Side-chain replacements in a minibinder against a phage tail protein

The target is a phage tail protein from Planctomycetota, possibly a single domain of it.

Target sequence: MTHRFGIDGKIYSQADGHKGGAGWNEIAGVEDVSLGLEDEEADLTTRDMPGFRAVVQGLRSWDVEFTVVWDPSEATFESLRAAYFGRTRIGLRVLDGDAATSGSQGPQADYVITRFSRGEQRGDVMVANVMAKLTRSDDPPEWFEAP

Starting binder sequence: GRRRRRVLASVRREIAPGVTATMTLVEDDDNPFYDMELLVVFAPGLSDEERSELMWQAMKELAREIFERLQ

Folding the sequences together gives this model.
């Protein structure tokens, strides 16, 4: 069973990888951000300890799922699509708040887009369902914190 | 003996009274992605909302330290 942990935050992209320079852009039209478990299901193990409950999560390195408005005119949408079809890495910041708000923080790393599929239509707006997985890279993950 | 699985970092912390979290970052030669395991042991009497907040806190605090160790 896949267990998802929703966050109220923002995702930023750098098309040239997370060490590709200063050109970070908020991904427009993002909703329903959650952290997914890579093992395709969460393993919940309850240990028999007096009064305690254990939770085991089979995470793959801050994998993230989200929806994005299907809008080919948006540069960040095209960056995600290009990364998916090109099977190339893209730099992401997955933050628990706005990057302009001091203290917003989360991973800054290279990701691979492993799912980019048409999702359910919400009113007149189509979305893409996006899955991004933290990939091994010569530029290892960093922790970003907004000053 | 040699194994293909390598532990790159492992962090264990008490993130709140009676709440212990352990995160382990693993690399496997055949896997292009990092693997990470998080185990949280919760003290009794916490609500679902409290456990959710602590899980998120654990993910952030422990991942931060792990990523710092990779530098």
């Amino acid at each position: 069973m896949t267990h998802r942990f929703g966050i109220d935050g923002k995702i930023y992209s750098q098309a040239d990888g997370h060490k590709g320079g200063a050109g970070w852009n908020e991904i427009a039209g993002v909703e329903d951000v959650s952290l997914g478990l890579e093992d395709e299901e969460a393993d919940l193990t309850t240990r028999d300890m007096p009064g305690f409950r254990a939770v085991v999560q089979g995470l793959r390195s801050w994998d993230v799922e989200f929806t994005v408005v299907w809008d080919p005119s948006e540069a960040t949408f095209e960056s995600l699509r290009a990364a998916y079809f090109g099977r190339t890495r893209i730099g992401l910041r997955v933050l628990d708040g706005d990057a302009a708000t001091s203290g917003s923080q989360g991973p800054q790393a290279d990701y691979v887009i492993t799912r980019f599929s048409r999702g359910e239509q919400r009113g007149d707006v189509m979305v893409a369902n996006v899955m991004a997985k933290l990939t091994r890279s010569d530029d290892p993950p960093e922790w970003f914190e907004a000053p | 003996g040699r194994r293909r699985r390598r532990v790159l970092a492992s962090v264990r912390r008490e993130i709140a009274p009676g709440v212990t979290a352990t995160m382990t970052l693993v690399e496997d030669d055949d896997n292009p992605f990092y693997d990470m395991e998080l185990l949280v042991v919760f003290a009794p009497g916490l609500s679902d909302e409290e456990r959710s907040e602590l899980m998120w806190q654990a993910m952030k605090e422990l991942a931060r330290e792990i990523f710092e160790r990779l530098q």

All structures here were predicted, and every outcome comes from a computed score of the interface that no experiment has confirmed.

The first variant made two replacements in the binder's helix, M to L at position 59 and A to T at position 63. It underperformed the starting design in silico. The methionine had lain against the target's F5, L35, L59 and W62, whereas the branched leucine touched L35 and S61. T63 added the target's W143 to an existing contact with W62, and the binder's third strand gained backbone hydrogen bonds. Losing the aromatic contacts at 59 may have outweighed those gains.

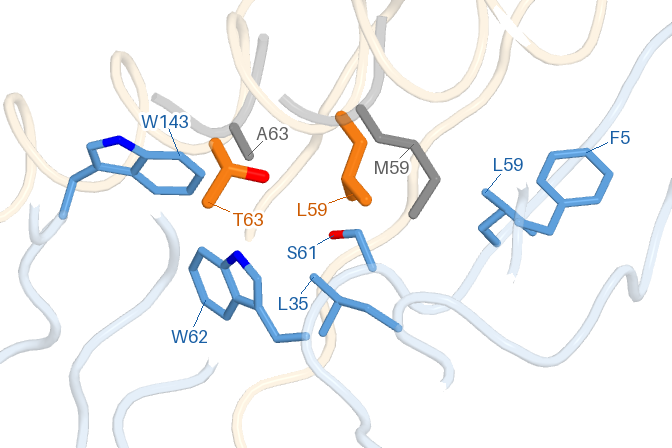
M to L at 59 and A to T at 63 near target F5, L35, L59 and W62, with old side chains gray, new ones orange and target residues blue. Only one of the repeated predictions is pictured each time, with dashes for its possible hydrogen bonds; the discussion ignores those that don't recur across predictions.

Y to N at loop position 34, together with M to F at position 36 in the third strand, was far inferior to the start by the score. No reliable complex was predicted. Y34 had rested on the target's L134, T135, R136 and P141, a surface that a small polar asparagine could hardly cover. M36 had touched target L59 and W62, where a rigid ring may fit poorly.

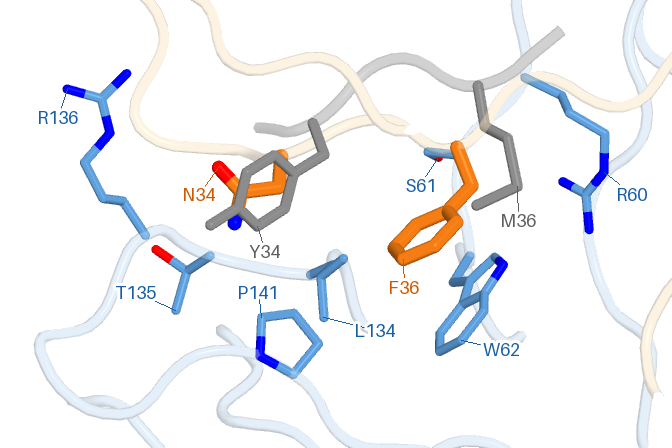
Y to N at 34 and M to F at 36, with target S61, W62, L134, R136 and P141.

In the second strand, L to K at position 25 was paired with D to W at position 28. This variant underperformed badly in silico and had no dependable binding pose. L25 had made no lasting target contact and D28 only grazed the target's R136, so the contacts do not explain the result. A disturbed binder fold is one possibility.

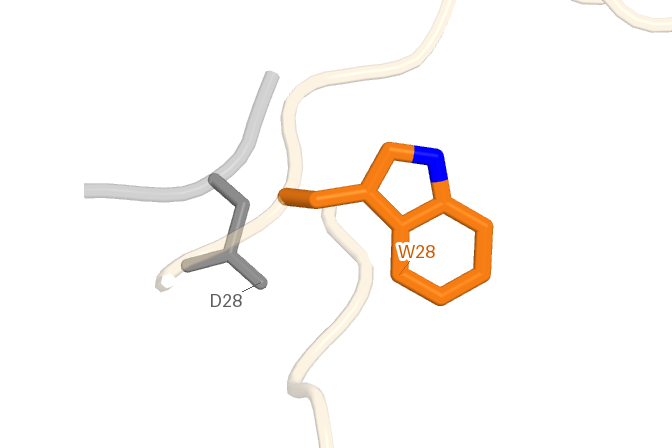
D to W at 28, laid onto the earlier design's pose, with no target residue near enough to draw.

Another variant combined V to I at position 40, in the third strand, with M to L at position 59. It outperformed the start in silico and became the running best. I40 kept the backbone hydrogen bond to the target's V55, and binder E37 came to rest on target L59. This time the new leucine retained the target's F5 and W62, suggesting that its fit depended on the accompanying replacement.

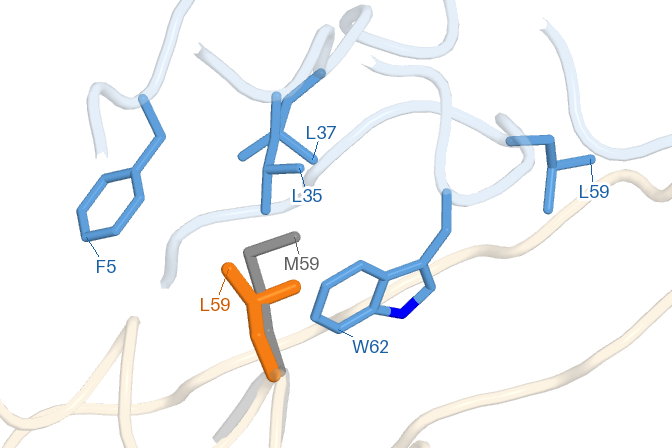
M to L at 59 among target F5, L35, L37, L59 and W62.

With A to L at position 63 and F to Y at position 67, both in the helix, the design was far inferior to the running best by the score. The prediction gave no trustworthy pose. A63 had sat against the target's W62 and W143, and F67 against P107, P141, E142 and W143. Leucine may have crowded the tryptophans, or the tyrosine hydroxyl may have been buried without a partner.

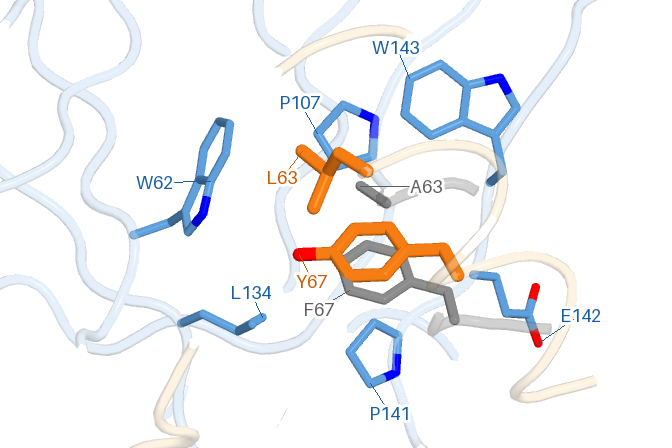
A to L at 63 and F to Y at 67, with target W62, P107, P141 and W143.

E to G at position 27, in the second strand, came with P to A at loop position 32, and the pair underperformed in silico. Glycine gave up the glutamate's packing and salt bridge with the target's R136. A32 preserved the backbone hydrogen bonds to target T135 and R136. The lost charge pair was a plausible cause, though both replacements would also make the backbone more flexible.

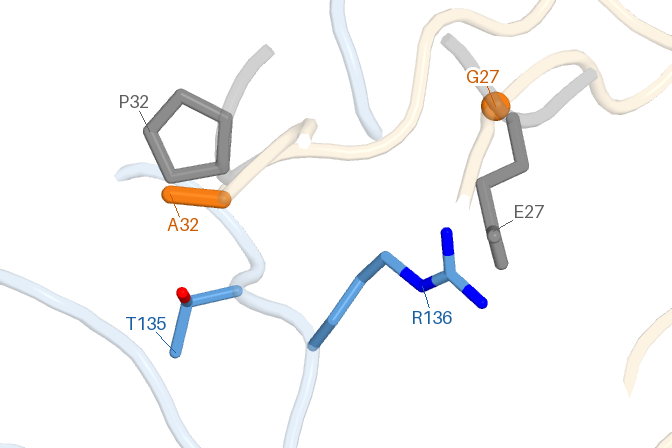
E to G at 27 and P to A at 32 beside target T135 and R136.

The next variant reversed an earlier replacement, I to V at position 40, and added A to P at loop position 43. By the score, it was inferior to the running best. The backbone bond to target V55 survived and the proline settled against target F52, but binder E37, L38 and W56 lost packing contacts. Isoleucine may have seated the strand better, although the proline could equally have shifted it.

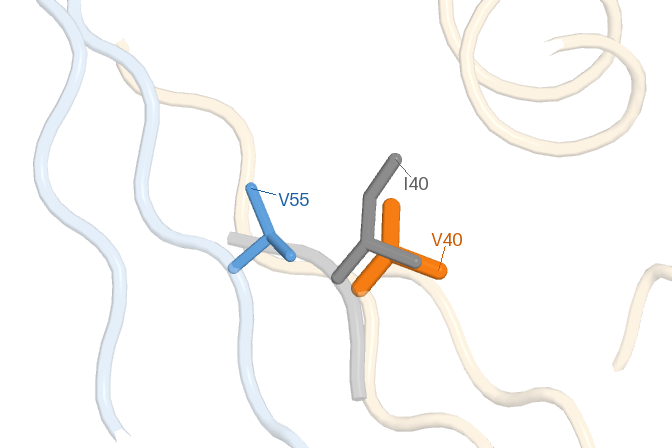
I to V at 40 next to target V55.

F to M at position 42, in the third strand, plus K to T at helix position 60 underperformed in silico. F42 had bonded to the backbone of the target's R53 and leaned on V55, while methionine only brushed F52 and R53. Threonine touched target W62 and W143 but lost the lysine's salt bridge to D96. Either loss could have accounted for the decline.

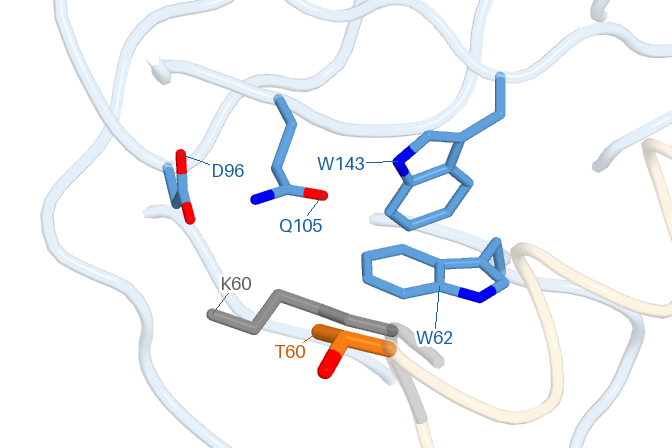
K to T at 60, with target W62, D96, Q105 and W143.

Toward the binder's C terminus, F to L at position 67 and Q to R at position 71 gave a design that was inferior by the score. Leucine kept most of the phenylalanine's neighbors but exchanged target P107 for W62. Arginine found no stable partner, whereas glutamine had hydrogen bonded to the backbone of target P141. A flat ring probably suited this proline-rich patch better, though its contribution was not isolated.

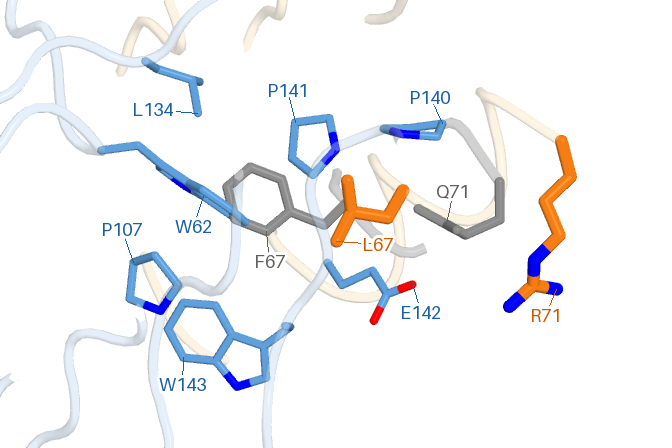
F to L at 67 and Q to R at 71, with target W62, P107, P141 and W143.

A variant with M to V at position 36 and F to W at position 67 underperformed by a wide margin in silico. It could not be placed on the target with any certainty. Valine may have been too short to replace methionine against the target's W62, and tryptophan too broad for the space among P107, P141 and W143.

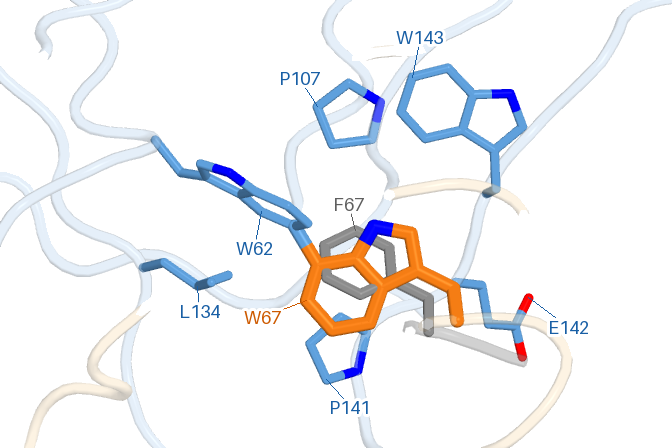
F to W at 67 among target W62, P107, L134, P141 and W143.

M to Y at position 36 accompanied P to D at loop position 44, and the result was far inferior by the score. Tyrosine touched the target's S61 and W62, but the backbone hydrogen bond to R60 disappeared. Aspartate stayed near target G51 and lost the proline's contact with F52. The two replacements may have loosened opposite ends of the third strand.

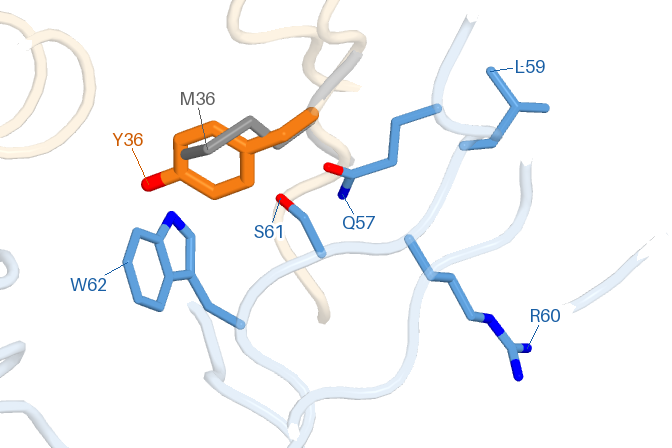
M to Y at 36 alongside target L59, R60, S61 and W62.

After M to K at position 36 and K to N at position 60, the design underperformed heavily in silico. No credible bound arrangement emerged. Lysine would have put a positive charge near the target's R60 and W62, while asparagine removed the salt bridge to D96. Every departure from M36 had fared badly, which suggested a need for a flexible, nonpolar chain, although none was tested alone.

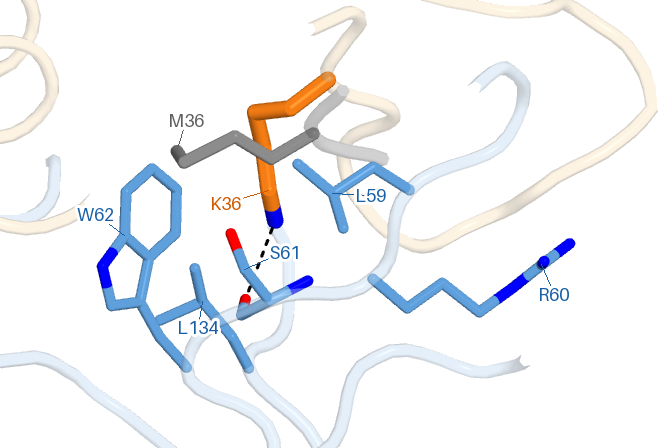
M to K at 36 near target L59, R60, S61, W62 and L134.

Early in the helix, R to L at position 51 was combined with S to N at position 52. This variant proved inferior by the score. Leucine removed a like-charge approach to the target's R53 but made little contact itself, and asparagine packed against target F5. Binder E27, P44 and W56 lost packing elsewhere, which may have mattered more than the local changes.

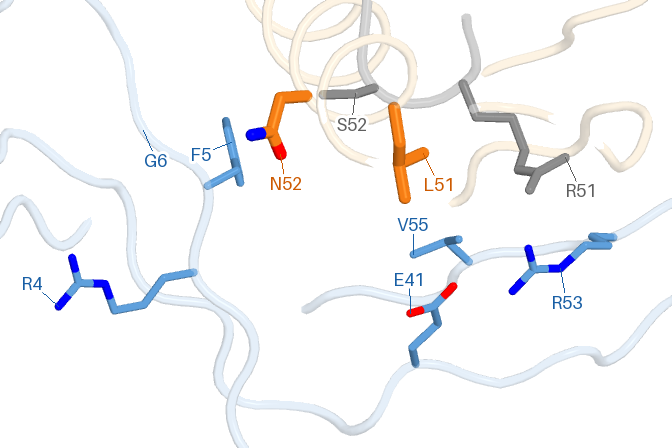
R to L at 51 and S to N at 52, with target F5, E41, R53 and V55.

D to I at position 28 and K to W at position 60 together outperformed the running best in silico and were carried forward. I28 formed a backbone hydrogen bond to the target's R136. W60 gave up the salt bridge but spread across target I7, L35, D96, Q105, G106, P107 and W143. A large ring probably filled space that lysine had left open, which would also fit the poorer results with the smaller threonine and asparagine. The gain could not be assigned to either replacement alone.

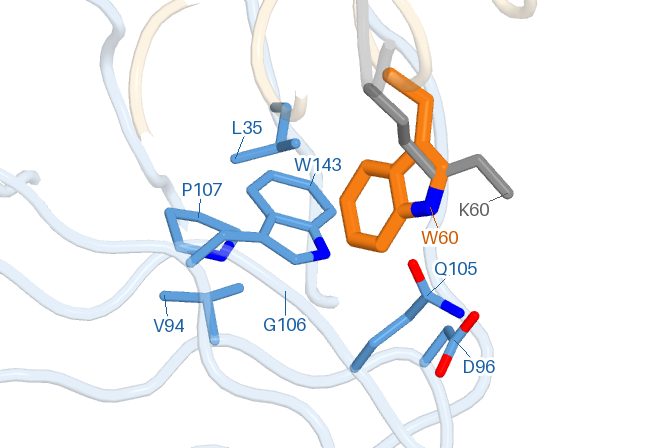
K to W at 60 among target L35, D96, Q105, G106, P107 and W143.

L to K at position 39, in the third strand, with A to T at position 63 was about level by the score, so the running best stayed. L39 had only skimmed the target's V55 and V56, and lysine lay against Q57. Threonine hydrogen bonded to target W62 and reached W143. These added contacts brought no net benefit, though threonine appeared tolerable in this setting.

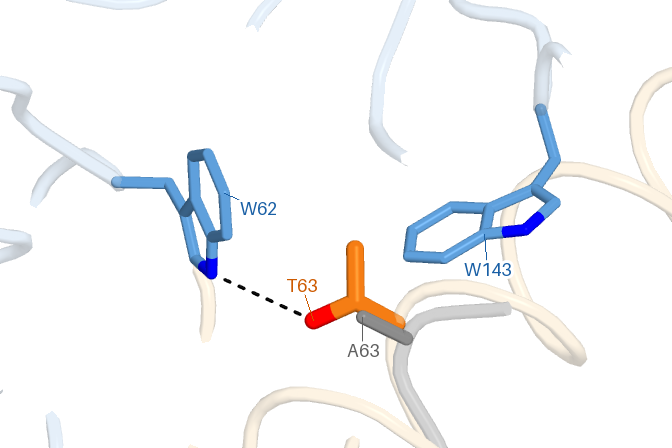
A to T at 63 with target W62 and W143.

F to Y at loop position 33 and R to I at helix position 64 underperformed the running best severely in silico. Tyrosine kept the target's T114, K133 and T135 but lost V112. Isoleucine still touched target W143, yet could not supply the arginine's hydrogen bond to Q105 or its salt bridge to E145. Those polar losses seemed the likelier cause, though the added hydroxyl may have contributed.

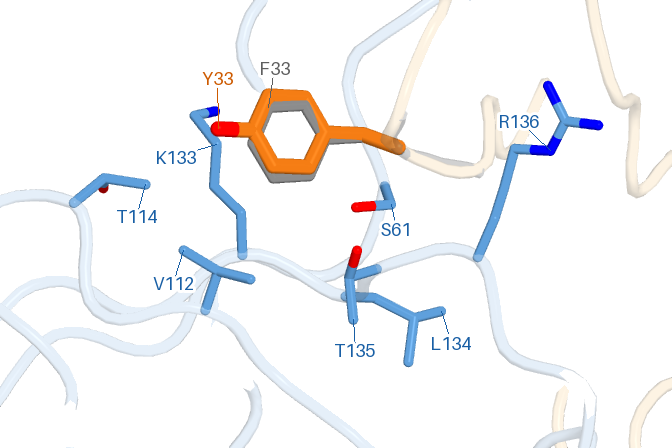
F to Y at 33, with target V112, T114, K133 and T135.

The best design overall carried D to I at position 28, V to I at position 40, M to L at position 59 and K to W at position 60. It was far superior to the start by the score, and its interface was predicted with confidence.

Final binder sequence: GRRRRRVLASVRREIAPGVTATMTLVEIDDNPFYDMELLIVFAPGLSDEERSELMWQALWELAREIFERLQ

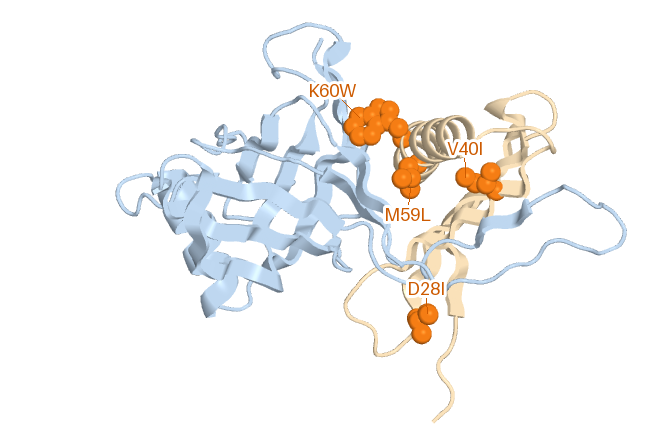
The whole final complex, with the target pale blue, the binder pale orange and side chains that differ from the start as orange spheres.

The predictions favored a helix with a largely nonpolar face. Binder M55, W56 and L59 covered the area around target F5, and a large aromatic at 60 reached from target L35 to W143. Position 63 appeared to need a small side chain against target W62, arginine at 64 paired with target Q105 and E145, and phenylalanine at 67 suited target P107 and P141.

Outside the helix, the predictions favored backbone hydrogen bonds from the binder's 28 to 34 segment to target L134 through R136, supported by an acid at 27 and the rings of F33 and Y34. Methionine at 36, isoleucine at 40, phenylalanine at 42 and proline at 44 also looked worth keeping.

The computed results argued against bulk at 63, a ring larger than phenylalanine at 67, short polar residues at 34 or 60, replacing M36, and removing the charges at 27 and 64. Because the replacements came in pairs, each of these preferences remains an inference.